Student: The target is plasmid stabilization system protein ParE from Dyadobacter: MEVEIRPVVVSDLAIESLENIYTYGLETFSYASATLFIEELYVRINQLSVEYFHHPICRFVPTKTGIYRNLQHGKYLVVYRVKPERVEVLNIIHSSRSPSKIKATRKIKI

The starting antibody Fv is: VH: EVKLEESGGGLVQAGGSMKLSCVASGFEFSARSANWVRQSPEKGLEWVAEIGAPFLFGATHYAESVKGRFSISRDDSRSTVYLQMNNLRAEDTGIYYCTRYVFTDKSFTDYWGQGTSVTVSS VL: DIVLTQSPASLAVSPGQRATISCRPSESFPEKNKGGMNWFQQKPGQPPKLLIYAVGKRASGVPARFTGSGSGTDFSLNIHPMEEDDIAMYFCQQDVKRIRTFGGGTKLEIK

Co-folded model of the target and the binder:
Amino acid sequence: MEVEIRPVVVSDLAIESLENIYTYGLETFSYASATLFIEELYVRINQLSVEYFHHPICRFVPTKTGIYRNLQHGKYLVVYRVKPERVEVLNIIHSSRSPSKIKATRKIKI
Amino acid sequence: EVKLEESGGGLVQAGGSMKLSCVASGFEFSARSANWVRQSPEKGLEWVAEIGAPFLFGATHYAESVKGRFSISRDDSRSTVYLQMNNLRAEDTGIYYCTRYVFTDKSFTDYWGQGTSVTVSS
Amino acid sequence: DIVLTQSPASLAVSPGQRATISCRPSESFPEKNKGGMNWFQQKPGQPPKLLIYAVGKRASGVPARFTGSGSGTDFSLNIHPMEEDDIAMYFCQQDVKRIRTFGGGTKLEIK
Repeated sequence: MEVEIRPVVVSDLAIESLENIYTYGLETFSYASATLFIEELYVRINQLSVEYFHHPICRFVPTKTGIYRNLQHGKYLVVYRVKPERVEVLNIIHSSRSPSKIKATRKIKI
Repeated sequence: EVKLEESGGGLVQAGGSMKLSCVASGFEFSARSANWVRQSPEKGLEWVAEIGAPFLFGATHYAESVKGRFSISRDDSRSTVYLQMNNLRAEDTGIYYCTRYVFTDKSFTDYWGQGTSVTVSS
Repeated sequence: DIVLTQSPASLAVSPGQRATISCRPSESFPEKNKGGMNWFQQKPGQPPKLLIYAVGKRASGVPARFTGSGSGTDFSLNIHPMEEDDIAMYFCQQDVKRIRTFGGGTKLEIK
């Protein structure tokens, strides 16, 4: 299947989430495990440039066009939206968080 | 093949400055953090500094013994990490290694350069 | 900073026997932190090489005779059976906190 490459941009909030996930990992797990987790997450986020339709539509932010999707990495959800010109990573949220927290990502501006 | 190659060491007088370089090849450099670790007979192995991957704003962290005197930086276009060392002291003498960690094929491994020797004379 | 106390400073072991190296952190590693202790081997004239990460996981290419274990304030590296190729310095290292620290090292020799 031929897929158009769309650049991936990451919100300030998602960047903050990456930093918090890494800090939590360093405090909770070994350096090796925390570093592996965050580096693999980063690689998967960058792969969204071609894989933006490979992940499920986000059930907590339904739209007519289904532009909100989520990528699961461990216990975290990378919430992103697909636009004609780019992929916008909005936030990275622990999957145990309330639906309202996940739904609020639609208001994030990039 | 992943390789890390340090350079820039040598003899320097106390109070002086020196800049070390570490060139990486054979792997994606910009997605990874990088570290400096030094070794001396008197103090053994000491972690010195870390610079984070660019997606984490390249955050820098330092051992207390070098904070304020050393500065780590990176130039991803050249796959190079630097360690700027100022106000050098005799206790900074040692072999300086550039290191990084990689997960490949379900296993975790590390890479170290061969090291560059720094001697601080009084 | 977490201080790591390694013992013994030097150890001589006959080929085929068991070598045990101890590493004791100055703070107990948190219960939820299931890793944070690593072990490095360094042969003369070479940089250190990772042997064990996350307390007991072997790094790529490390033989099964190397095992790590422990929790809290008591960690160990076990080498069984001891081989001549294992003559080296061994260091524990922690990454429980962002600021990493190493143990003082243990010289392992053939008896």

Tutor: Every structure and binding outcome here is computed rather than measured.

Student: Numbering each chain sequentially, with H: and L: for the antibody's heavy and light chains and no prefix for the target, the first trial is H:A31Y/H:V102S. Gain, loss or no change?

Tutor: H:Ala31 rests against Tyr42, while H:Val102 has no stable contact. The prediction is a large gain, so both mutations stay. H:Tyr31 reaches Tyr42, Val43 and Asn46, and H:Tyr101 now meets Ala32. H:Ser102 remains unengaged. The larger ring probably helps by covering more helix, though neither mutation is tested alone.

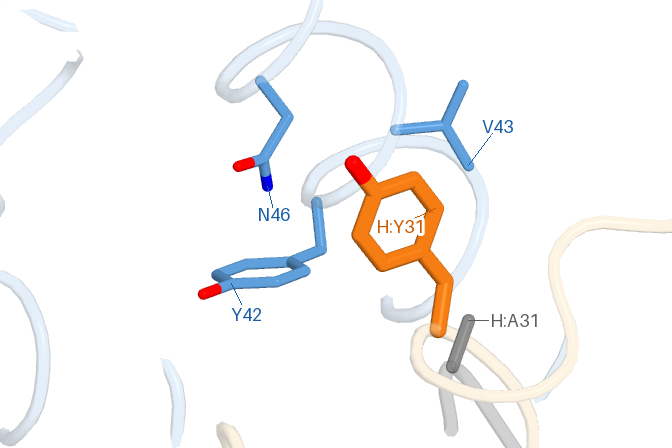
H:A31Y, with the old side chain gray, the new one orange, and target Tyr42, Val43 and Asn46 blue. Each close-up shows one of several predicted models, with close polar atoms joined by dashes; the text follows the consensus of the predictions, so the two can differ.

Student: Is H:F55Y/H:F108L worth synthesizing for tighter binding?

Tutor: H:Phe55 sits against Leu18, Ile38 and Tyr42, and H:Phe108 against Ala32 and Leu36. No, it is predicted to bind far worse than the best design so far. H:Tyr55 trades Leu18 for Glu39, H:Leu108 keeps only Leu36, and H:Arg32 loses its packing against Glu39. A hydroxyl may suit the hydrophobic patch around Leu18 poorly.

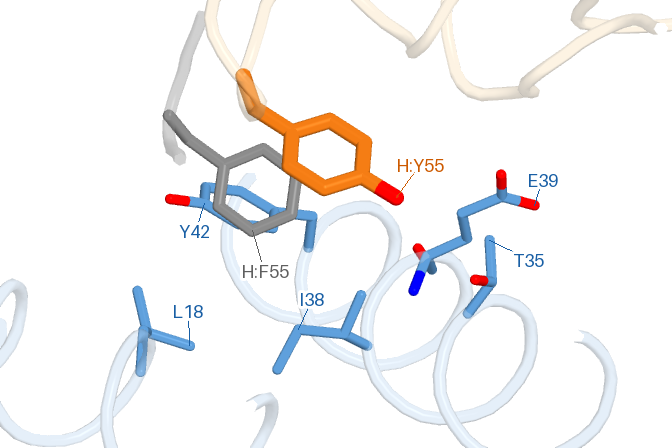
H:F55Y beside target Leu18, Thr35, Ile38, Glu39 and Tyr42.

Student: Would H:Y31F/H:E50D count as affinity-maturing?

Tutor: H:Tyr31 covers Tyr42, Val43 and Asn46, and H:Glu50 touches and hydrogen-bonds to the target's Tyr31. Yes, predicted affinity improves, and both mutations carry forward. H:Phe31 keeps the same neighbours, so the hydroxyl looks dispensable. The shorter H:Asp50 loses the hydrogen bond and only grazes Tyr31. These contacts don't explain the gain.

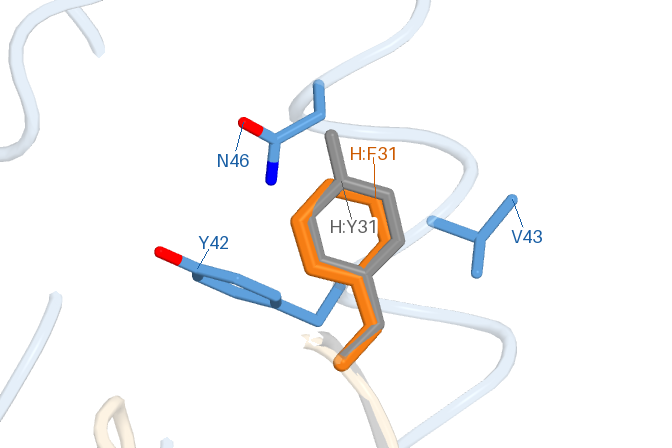
H:Y31F beside target Tyr42, Val43 and Asn46.

Student: Explain what H:F31Y/H:R32F does to binding.

Tutor: In CDR-H1, H:Phe31 lies on Tyr42, Val43 and Asn46, while H:Arg32 leans on Glu39 and forms salt bridges with it and Glu40. The pair greatly impairs modelled binding and is dropped. H:Tyr31 keeps its position's contacts. H:Phe32 meets Glu39 and Val43 but cannot pair with the acids, which is probably the main cost.

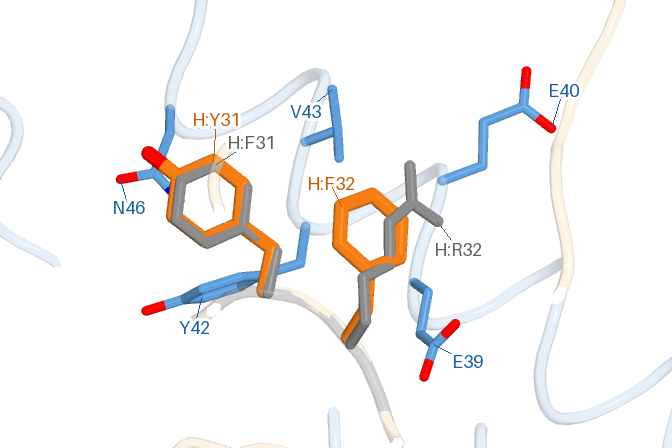
H:F31Y/H:R32F beside target Glu39, Glu40, Tyr42, Val43 and Asn46.

Student: Gain, loss or no change from H:F31Y/H:Y101F?

Tutor: H:Phe31 occupies that same patch, and H:Tyr101 in CDR-H3 touches Tyr31 and Ala32. Essentially no change is predicted, so the best design so far stands. H:Tyr31 holds the patch, and H:Phe101 exchanges Tyr31 for Leu36. Either ring seems acceptable at both positions, unless opposing effects cancel.

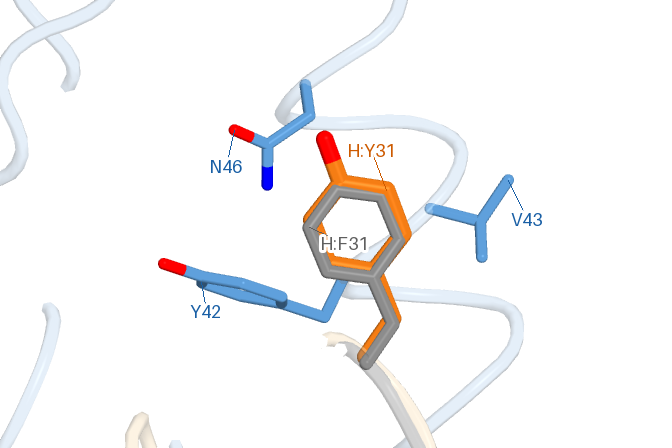
H:F31Y beside target Tyr42, Val43 and Asn46.

Student: If I want tighter binding, is H:F55L/H:F108N worth making?

Tutor: H:Phe55 spans Leu18, Ile38, Glu39 and Tyr42, and H:Phe108 touches Ala32. No, expect much weaker binding. H:Leu55 retains only Leu18 and Tyr42, and H:Asn108 makes no lasting contact. Both mutations remove nonpolar surface, plausibly loosening the fit, and neither is kept.

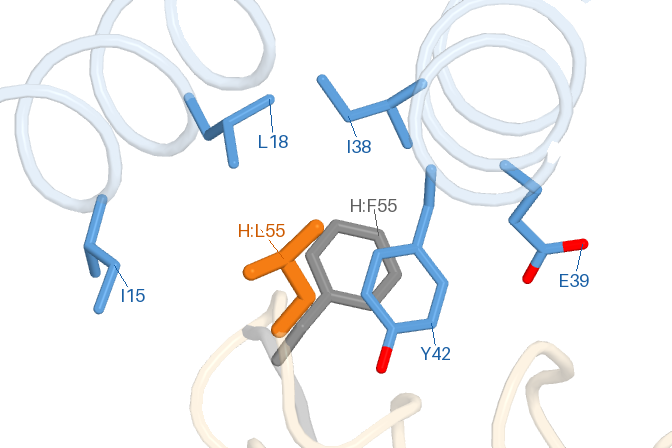
H:F55L beside target Ile15, Leu18, Ile38, Glu39 and Tyr42.

Student: Would H:R32H/H:F108A mature affinity?

Tutor: H:Arg32 pairs with Glu39 and Glu40, and H:Phe108 rests on Ala32. No, computed affinity erodes sharply, and the pair is discarded. H:His32 just brushes Glu39, and H:Ala108 has no stable partner. Elsewhere, H:Phe103 loses Leu36, and L:Asp95 loses its packing on Tyr31 and its hydrogen bond to the Ala32 backbone. Histidine, shorter and mostly neutral, is probably a poor substitute for arginine, and alanine may leave a gap.

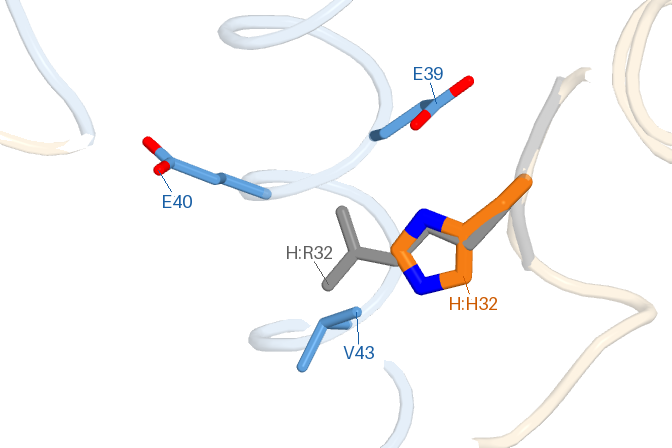
H:R32H beside target Glu39, Glu40 and Val43.

Student: What does H:F103L/L:R100K do to binding?

Tutor: H:Phe103 lies against Leu36, and L:Arg100 in CDR-L3 against Tyr31. It impairs predicted binding, so neither mutation stays. H:Leu103 only skims Leu36 and Glu40, while L:Lys100 still contacts Tyr31. Thinner packing over Leu36 is a plausible cause, though the lysine may contribute.

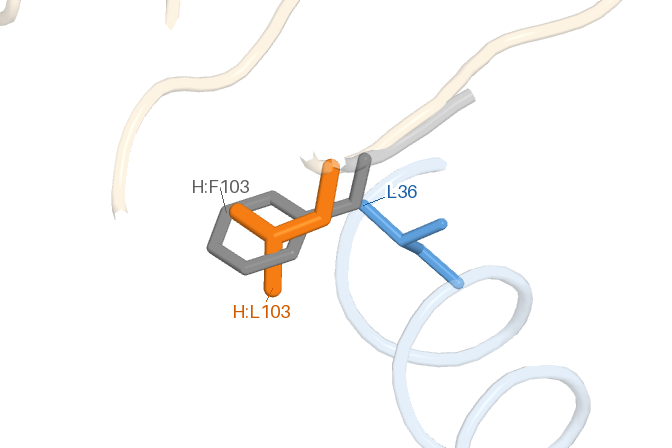
H:F103L beside target Leu36.

Student: Is L:R98Y/L:R100E a gain, a loss or no change?

Tutor: L:Arg98 lightly touches Tyr22 and Leu26, and L:Arg100 rests on Tyr31. A large loss is predicted, and the pair is set aside. L:Tyr98 settles against Tyr31 and H:Asp50 hydrogen-bonds to it, but L:Glu100 hardly reaches it. H:Phe55, H:Phe57 and H:Tyr101 lose Leu18, Ile15 and Tyr31 respectively. Removing two positive charges and adding a negative one may be unfavourable against this acidic surface.

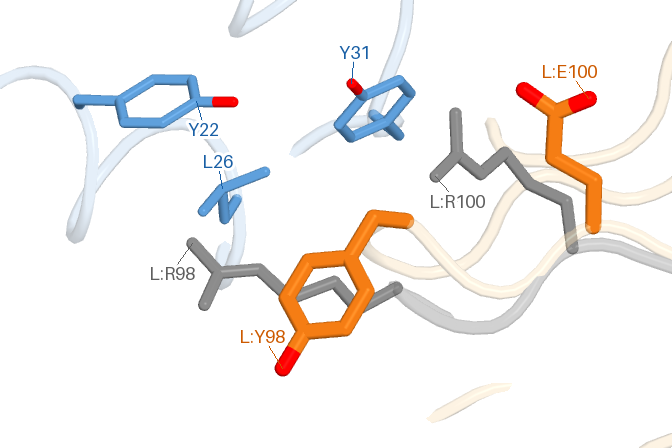
L:R98Y/L:R100E beside target Tyr22, Leu26 and Tyr31.

Student: Is H:R32Y/H:S33P worth synthesizing to tighten binding?

Tutor: H:Arg32 bridges Glu39 and Glu40, and H:Ser33 hydrogen-bonds to Glu39 through both backbone and side chain. No, it is expected to bind far worse and is not kept. The variant cannot be placed reliably, so its contacts are unknown. Tyrosine lacks the charge, and proline lacks both hydroxyl and backbone NH, so the hold on Glu39 probably suffers.

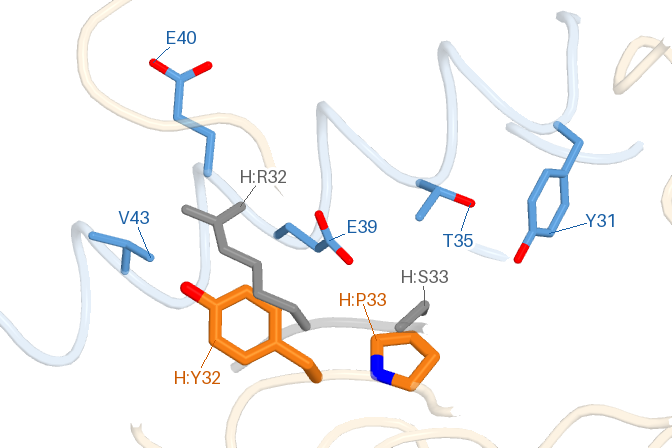
H:R32Y/H:S33P with target Tyr31, Thr35, Glu39, Glu40 and Val43.

Student: Would you call H:L56I/H:F57D affinity-maturing?

Tutor: In CDR-H2, H:Leu56 contacts Glu19 and Tyr22, and H:Phe57 contacts Ile15 and Glu19. No, predicted affinity falls, and both originals remain. H:Ile56 meets Tyr22 and Ile38, H:Asp57 finds no steady partner, and H:Phe55 loses Leu18. Aspartate gives up the ring's packing and may be repelled by Glu19.

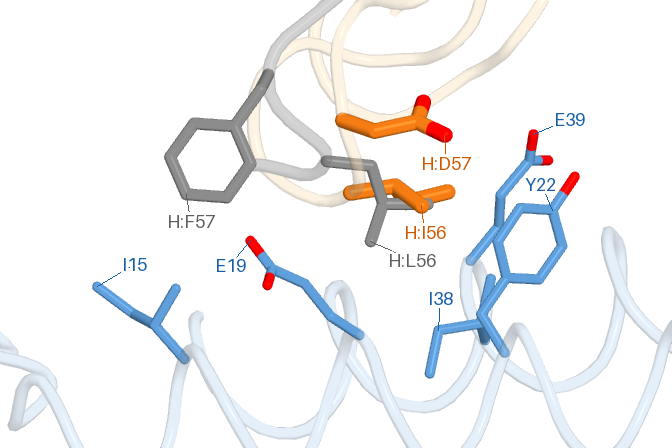
H:L56I/H:F57D beside target Ile15, Glu19, Tyr22, Ile38 and Glu39.

Student: Explain how H:D50W/H:F57K affects binding.

Tutor: H:Asp50 grazes Tyr31, and H:Phe57 covers Ile15 and Glu19. Modelled binding is severely impaired, so the pair is dropped. Yet H:Trp50 touches Tyr22 and Tyr31, hydrogen-bonding to the latter, and H:Lys57 forms a salt bridge with Glu19. Those additions don't explain the decline; losing Ile15 or crowding by tryptophan may outweigh them.

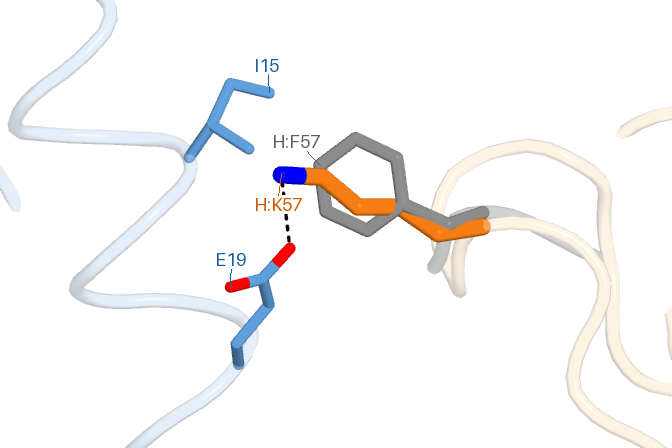
H:F57K beside target Ile15 and Glu19.

Student: Gain, loss or no change from H:R32P/H:F108Y?

Tutor: H:Arg32 engages Glu39 and Glu40, and H:Phe108 touches Ala32. The prediction is a large loss, leaving the best design so far unchanged. No trustworthy arrangement of the complex emerges. Proline cannot form the salt bridges and may distort CDR-H1, while the tyrosine's share is unclear.

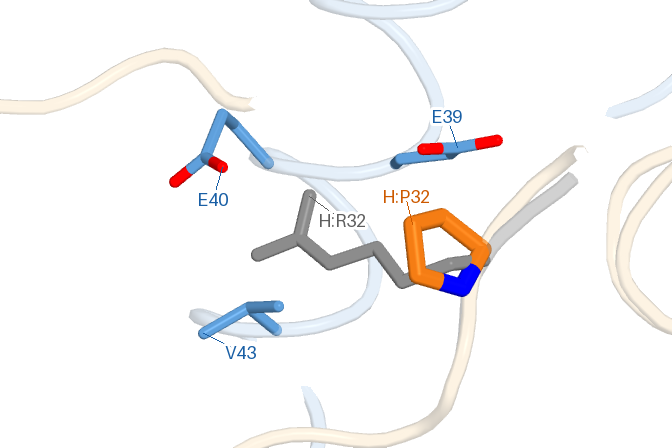
H:R32P laid onto the earlier design's pose, beside target Glu39, Glu40 and Val43.

Student: For tighter binding, is H:F108I/L:R100Q worth making?

Tutor: H:Phe108 sits on Ala32, and L:Arg100 on Tyr31. Yes, likely: predicted binding improves, and both are kept. H:Ile108 contacts Leu36 instead, and L:Gln100 only brushes Tyr31. Meanwhile H:Asn35 gains packing and a hydrogen bond with Tyr31, and H:Leu56 reaches Leu18. The smaller side chains may let their neighbours settle closer, but neither can be credited alone.

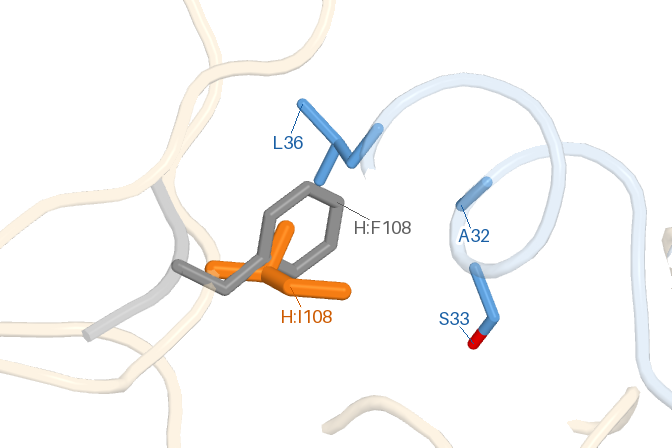
H:F108I beside target Ala32, Ser33 and Leu36.

Student: Which design is best overall?

Tutor: It carries H:A31F/H:E50D/H:V102S/H:F108I/L:R100Q, has a confidently modelled interface, and is predicted to bind far better than the start: VH: EVKLEESGGGLVQAGGSMKLSCVASGFEFSFRSANWVRQSPEKGLEWVADIGAPFLFGATHYAESVKGRFSISRDDSRSTVYLQMNNLRAEDTGIYYCTRYSFTDKSITDYWGQGTSVTVSS VL: DIVLTQSPASLAVSPGQRATISCRPSESFPEKNKGGMNWFQQKPGQPPKLLIYAVGKRASGVPARFTGSGSGTDFSLNIHPMEEDDIAMYFCQQDVKRIQTFGGGTKLEIK

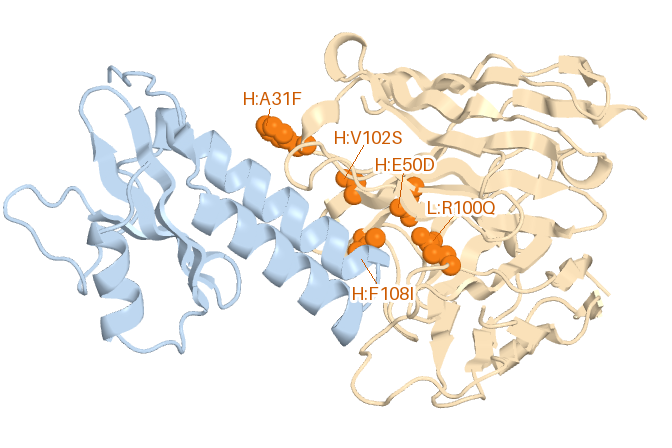
The final complex, with the target pale blue, the binder pale orange, and side chains that differ from the start as orange spheres.

Student: What does this target want from a binder?

Tutor: The predictions favor hydrophobic cover for its helices: an aromatic ring like H:Phe31 over Tyr42, Val43 and Asn46, H:Phe55 against Leu18 and Ile38, and H:Leu56 and H:Phe57 along Ile15, Glu19 and Tyr22. H:Tyr101 and H:Ile108 cover Leu36.

They also favor matched polar groups. Positively charged H:Arg32 pairs with Glu39 and Glu40, and H:Ser33 donates hydrogen bonds to Glu39. H:Asn35 hydrogen-bonds to Tyr31, which H:Asp50 and L:Arg98 flank, while L:Asn33 and L:Asp95 hold the nearby target backbone.

They argue against replacing H:Arg32, since every such variant fares far worse. They also disfavor shrinking or hydroxylating H:Phe55, putting either charge in place of H:Phe57, adding proline to CDR-H1, and making CDR-L3 more acidic. Because the mutations all come in pairs, each single-position lesson remains an inference.